Student: The target is UPF0235 protein MJ0618 from Methanocaldococcus jannaschii. Its sequence is: MIEKIIKESREGVLIDIDVQANAKKNEIVGINEWRKRLSIKIKAPATEGKANKEIIKFFKEIFKKDVEIVSGKLNPQKTVLIGDIKKDEVIEILKRYL

The starting minibinder is: SFERKLERLREFVEVAIEQADAEDGPEELEELRRLAEEILREIESGGLDERKLLKLLEKFRENLRKSGEFSEIVIEAVEEFIEELRRRQ

The predicted pose of the binder on its target:
Amino acid sequence: MIEKIIKESREGVLIDIDVQANAKKNEIVGINEWRKRLSIKIKAPATEGKANKEIIKFFKEIFKKDVEIVSGKLNPQKTVLIGDIKKDEVIEILKRYL
Amino acid sequence: SFERKLERLREFVEVAIEQADAEDGPEELEELRRLAEEILREIESGGLDERKLLKLLEKFRENLRKSGEFSEIVIEAVEEFIEELRRRQ
């Protein structure tokens, strides 16, 4: 369920993700219920922050808001913050991909 | 206010626990996890021991910085609450 992988925050909405780098395209794959994370593929290598930059770009395109990786900068399991947005809006947008 | 800063701290302490529980996380996050769990216990107890919490937060901040895993927004939330506790001493 989408509600288990997102949290409201004073700065916006936090999303827990699991990243597969070196993909052919950026895409939301689904929810990994075992890890309680949104599974995504990113068309950038995992090295030197390239995947992180592409993740930010990908989520900015989806949500049209500022995006920051708040934790997991060096790990495929990360948490992103989507700024100036409500939890209900994030859920509605994510449903379009799931 | 004190309550606002405490809730902000709680949110990011929980983010740290989630990161420490990540399957591929580095082993150095174990101390961070232990500190984060102690911090949550202090926050959730009926009698907040502010001196104990301050010492925990100082160690937690250093572990956050050392890890390289967390953005400045997380570290700033911890520092903000440390300063609040110091003002109350």

Where is the site?

Tutor: It spans target strands carrying Glu68, Val70 and Ser71, and loops including Ser9 to Glu11 and Gly72 to Asn75. All structures and binding effects here are predicted by computation rather than measured.

Student: What do the binder swaps R8N and E69W do?

Tutor: This variant is predicted to bind far worse than the start, which remains the reference, our best design so far. Asn8 trades a salt bridge with target Glu11 for a hydrogen bond to target Arg10's backbone. In the binder's loop, Trp69 loses the hydrogen bonds to target Lys73 and Leu74. Either loss could matter.

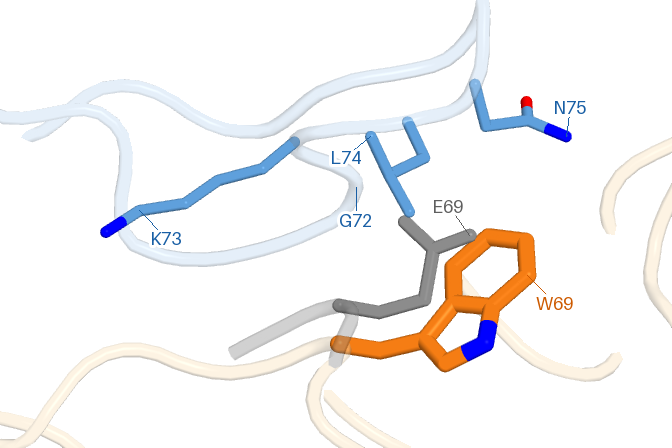
E69W beside target Gly72 to Asn75, with the old side chain gray, the new orange and target residues blue. Here and below, any dashes link polar atoms that lie close in one sampled model; a bond that most other predictions lack is treated as absent in the text.

Student: And Q19T with V74T?

Tutor: The modelled interaction gets much weaker. Gln19, on binder helix 1, normally hydrogen-bonds to target Ser71 and the backbone of Gly72 and Gln77, while binder Val74 rests against target Val70. The variant cannot be placed reliably, so its contacts are unknown.

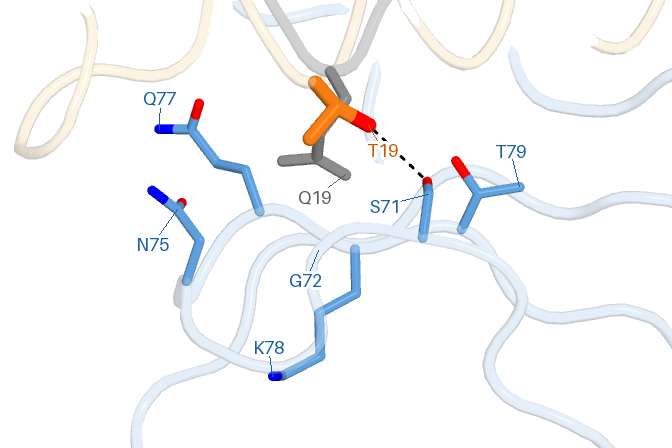
Q19T with target Ser71, Gly72 and Gln77.

Student: What about E23R and E69G?

Tutor: Predicted binding is worse. Binder loop residue 23 turns from a salt-bridge partner of target Arg35 into a neighboring positive charge, probably repelling it. Binder Gly69 keeps only its backbone hydrogen bonds.

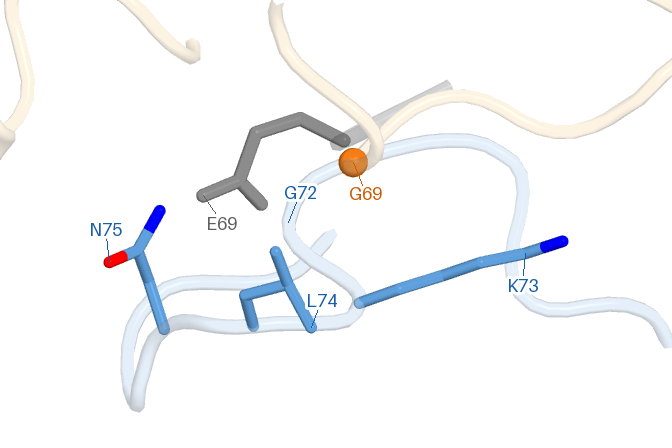
E69G beside target Gly72 to Asn75.

Student: Q19N and F70G?

Tutor: The modelled interaction weakens. Binder Asn19 finds hydrogen bonds to target Arg37, Ser71 and Thr79, but the binder loop loses Phe70's packing against target Ser71 and residue 69's backbone pairing. The new bonds apparently cannot compensate.

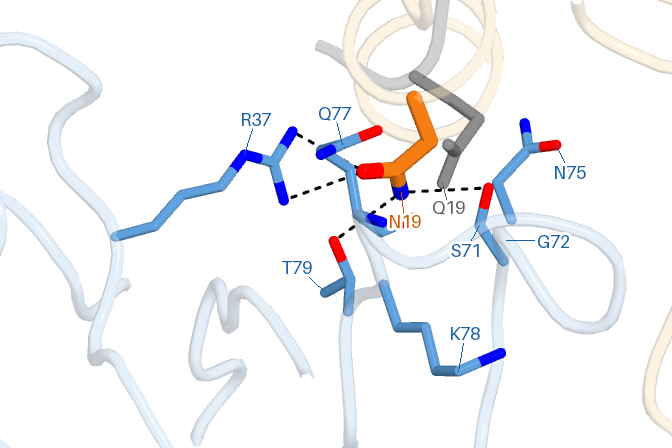
Q19N with target Arg37, Ser71 and Thr79.

Student: I43V with E69G?

Tutor: This variant is predicted to bind better and becomes the reference. Residue 43, on binder helix 2, has no steady target contact before or after. Gly69 gives up side-chain contacts but keeps its backbone pairing with target Gly72 and Lys73. Shedding a negative charge might help, though the contacts don't clearly explain the gain.

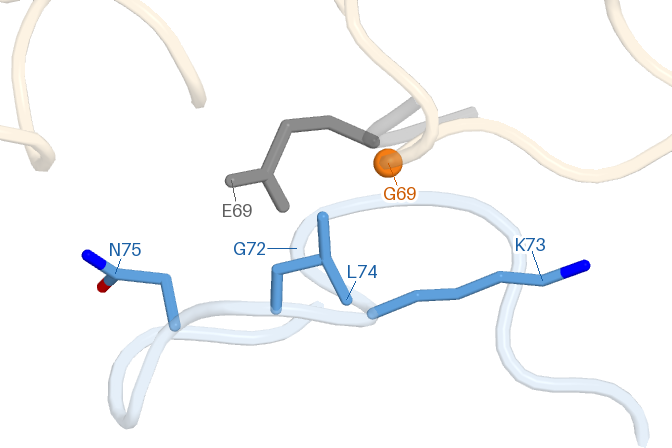
E69G near target Gly72, Lys73 and Leu74.

Student: How do E7Y and Q19S fare?

Tutor: They are predicted to bind far worse. Binder Tyr7 lies against target Arg10 but forfeits glutamate's salt bridge to it. Binder Ser19 seems too short to make glutamine's hydrogen bonds.

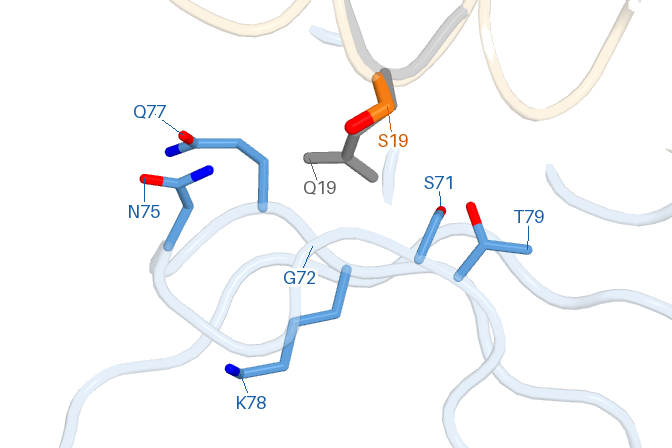
Q19S with target Ser71, Gly72 and Gln77.

Student: E11Y and Q19N?

Tutor: The modelled interaction is much weaker, with no dependable placement of the binder. The swaps replace both binder Glu11, which hydrogen-bonds to target Ser9, and the well-connected binder Gln19, so their effects cannot be separated.

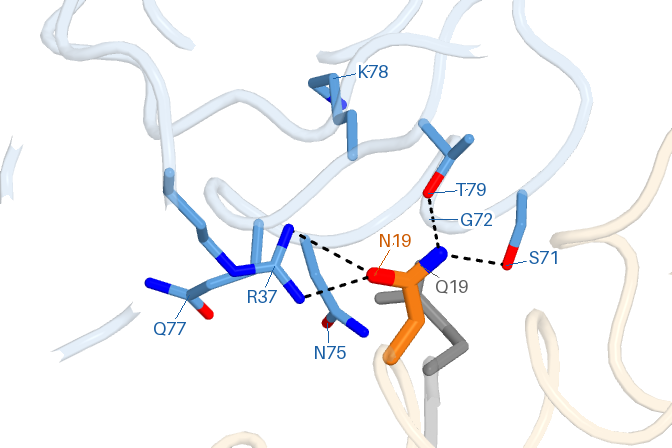
Q19N near target Ser71, Gly72 and Gln77.

Student: G69Q together with I73R?

Tutor: The modelled interaction gets stronger, making this the reference. On binder helix 4, Arg73 forms salt bridges with target Glu11 and Glu68, acids that isoleucine merely leaned against. Binder Gln69 restores the original glutamate's packing and hydrogen bonds to the backbone of target Lys73 and Leu74, without its charge. Both plausibly contribute.

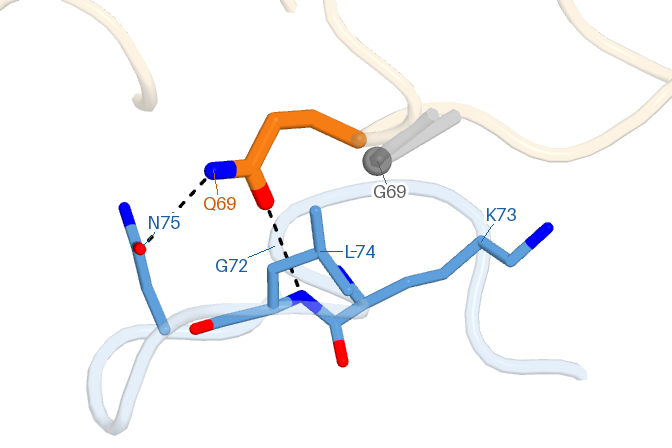
G69Q beside target Gly72 to Asn75.

Student: R4W and Q69M?

Tutor: Predicted binding is about the same, so the reference stays. Binder Trp4 packs against target Arg10, which arginine only grazed. Binder Met69 loses the side-chain hydrogen bonds but adds contact with target Asn75. Added packing may offset the loss.

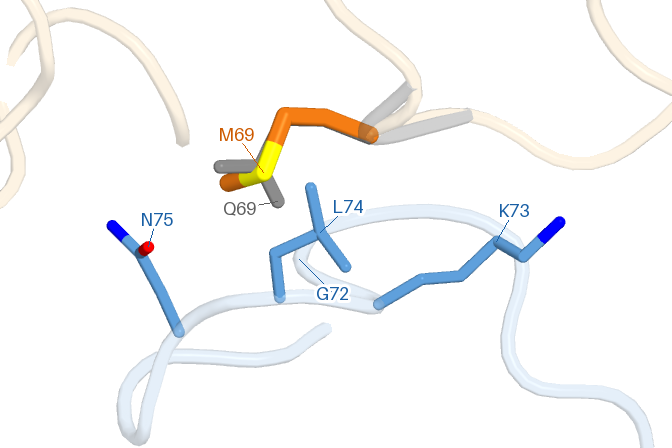
Q69M beside target Gly72 to Asn75.

Student: E38K and F81A?

Tutor: The modelled interaction is essentially unchanged, and neither swap is kept. These positions, on binder helices 2 and 4, make no lasting target contact in either form.

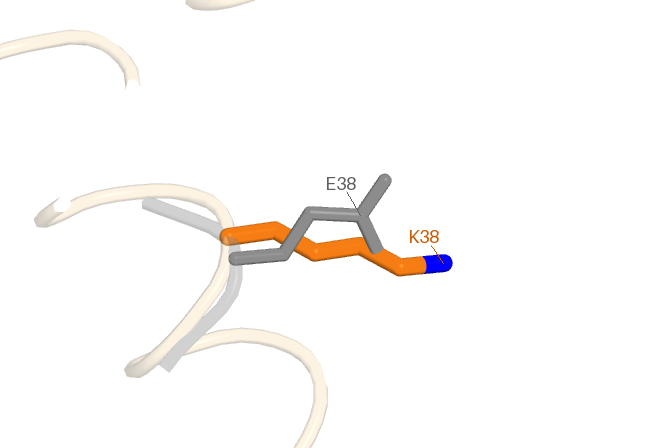
E38K, with no target residue close enough to show.

Student: What happens with D24T and Q69H?

Tutor: The variant is predicted to bind worse. Binder Thr24 loses aspartate's faint contact with target Asn75 to Gln77. Binder His69 keeps the backbone pairing but lacks glutamine's side-chain hydrogen bonds. Methionine lacked them too, so that alone is an incomplete explanation.

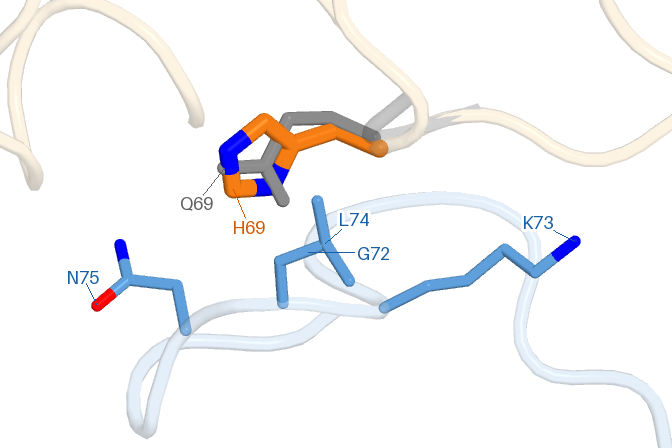
Q69H beside target Gly72 to Asn75.

Student: F12L and Q69E?

Tutor: Predicted binding is far worse. On binder helix 1, Leu12 loses phenylalanine's contact with target Glu11. Binder Glu69 makes the same contacts as glutamine, so the cost may lie in its charge, the missing ring, or both.

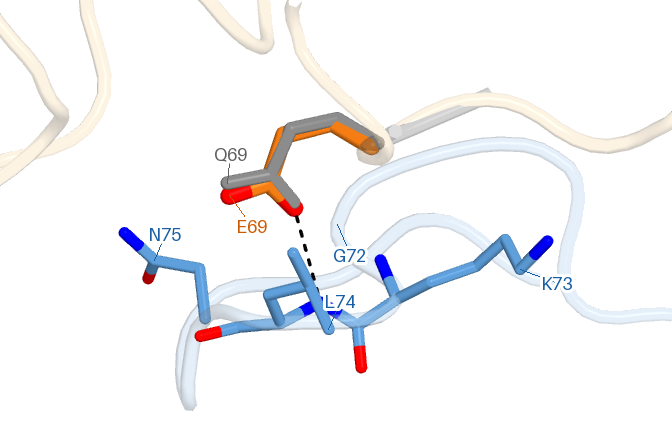
Q69E beside target Gly72 to Asn75.

Student: F12A with R73H?

Tutor: The modelled interaction weakens greatly. Binder Ala12 no longer reaches target Glu11, and binder His73 touches target Val70 but forms neither of arginine's salt bridges, probably because it is shorter and mostly neutral. Binder Arg8 also loses its bridge to target Glu11.

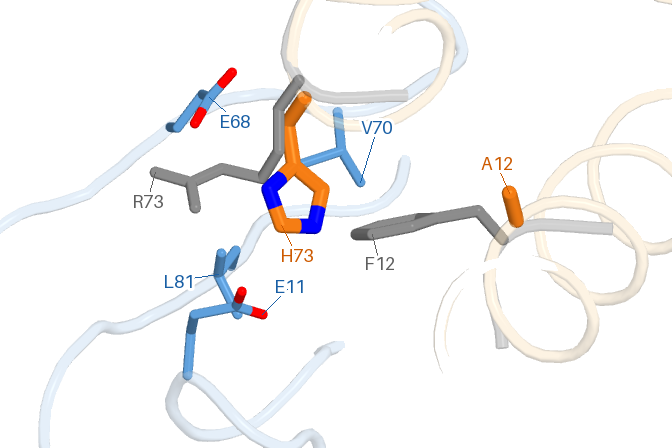
R73H and F12A with target Glu11, Glu68, Val70 and Leu81.

Student: E11W and S71V?

Tutor: This pair is predicted to bind much worse. Binder Trp11 and Val71 still sit against the target, but lose hydrogen bonds to target Ser9 and Glu68, respectively. Nonpolar bulk seems a poor substitute for those polar contacts.

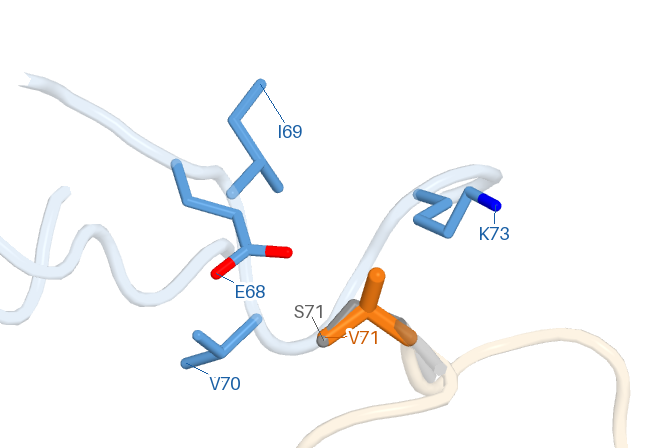
S71V with target Glu68 and Val70.

Student: R4E and G68V?

Tutor: The modelled interaction gets weaker. Before and after, binder residue 4 only brushes target Arg10, and binder residue 68 target Lys73 and Leu74, so direct contacts explain little. Valine might restrict a loop shape that glycine allows.

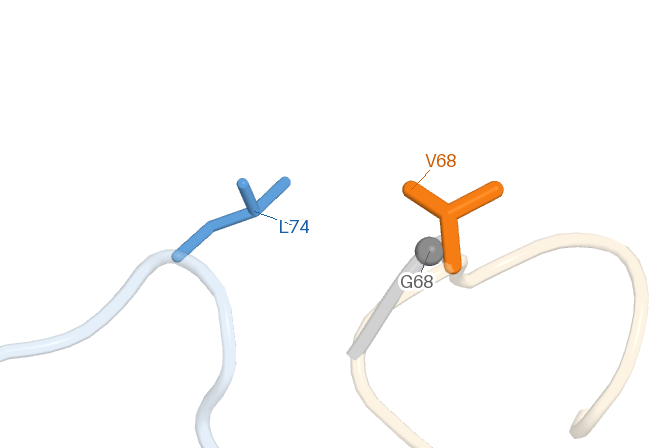
G68V near target Leu74.

Student: E18T and E38K?

Tutor: This variant is predicted to bind slightly better and becomes the reference. On binder helix 1, Glu18 had a salt bridge with target Arg37 but sat near the like charge of target Asp16; Thr18 hardly reaches either. Binder Lys38 still has no steady target contact, so relief of repulsion is a plausible, unproven reason.

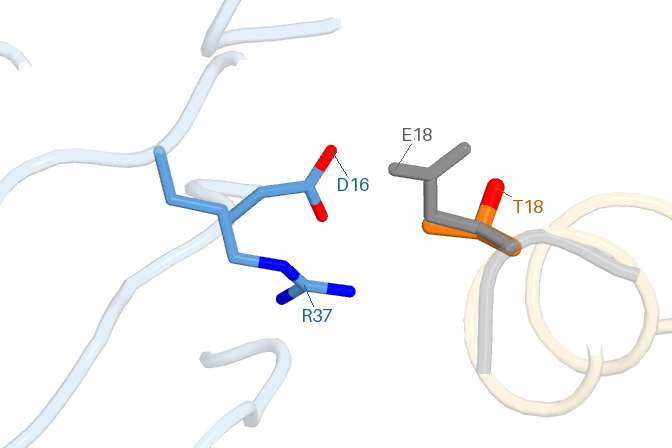
E18T with target Asp16 and Arg37.

Student: Q19A and Q69T?

Tutor: Predicted binding gets worse. Binder Ala19 cannot make glutamine's hydrogen bonds. Binder Thr69 still bonds to the target backbone but loses its packing against target Gly72 and Leu74.

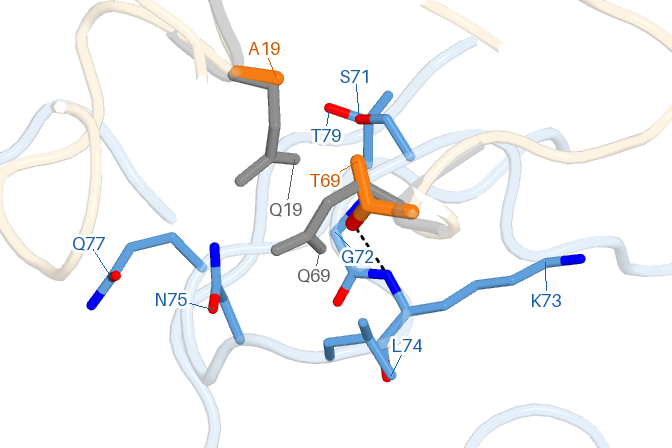
Q69T and Q19A with target Ser71, Gly72, Leu74 and Gln77.

Student: Which design is best overall?

Tutor: The one carrying E18T, E38K, I43V, E69Q and I73R. It is predicted to bind far better than the start, with a confidently modelled interface. Its sequence is: SFERKLERLREFVEVAITQADAEDGPEELEELRRLAEKILREVESGGLDERKLLKLLEKFRENLRKSGQFSERVIEAVEEFIEELRRRQ

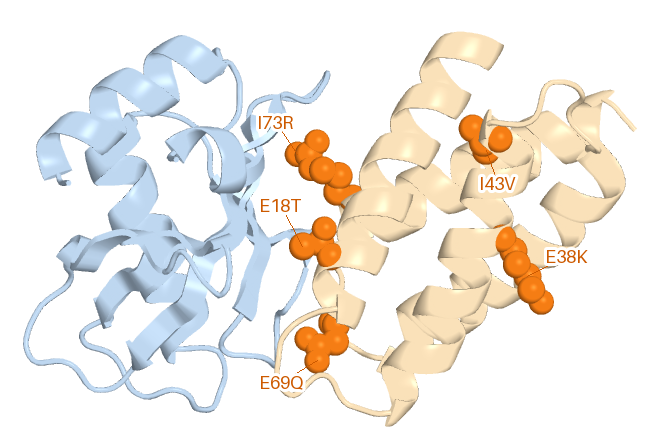
The final complex, with the target pale blue, the binder pale orange and changed side chains as orange spheres.

Student: So what does this target want from a binder?

Tutor: The predictions favor polar side chains that reach the target's backbone and complement its charges, though paired swaps leave individual credit uncertain. They favor glutamine at binder position 19, bonding to target Ser71, Gly72 and Gln77; every variant shortening it fares worse. Binder residues 69 and 71 pair backbone to backbone with the target. Neutral glutamine suits 69, with methionine or glycine tolerated in some combinations, and serine at 71 offers a hydroxyl to target Glu68.

For target Glu11 and Glu68, they favor a long positive side chain at binder position 73, supported by binder Arg8 and aromatic Phe12. Binder Glu11 suits target Ser9, binder Glu23 suits target Arg35, and binder Phe70 and Val74 supply packing. They disfavor like charges beside target Arg35 and perhaps Asp16, nonpolar replacements at binder positions 11 and 71, and giving up the salt bridges to target Glu11.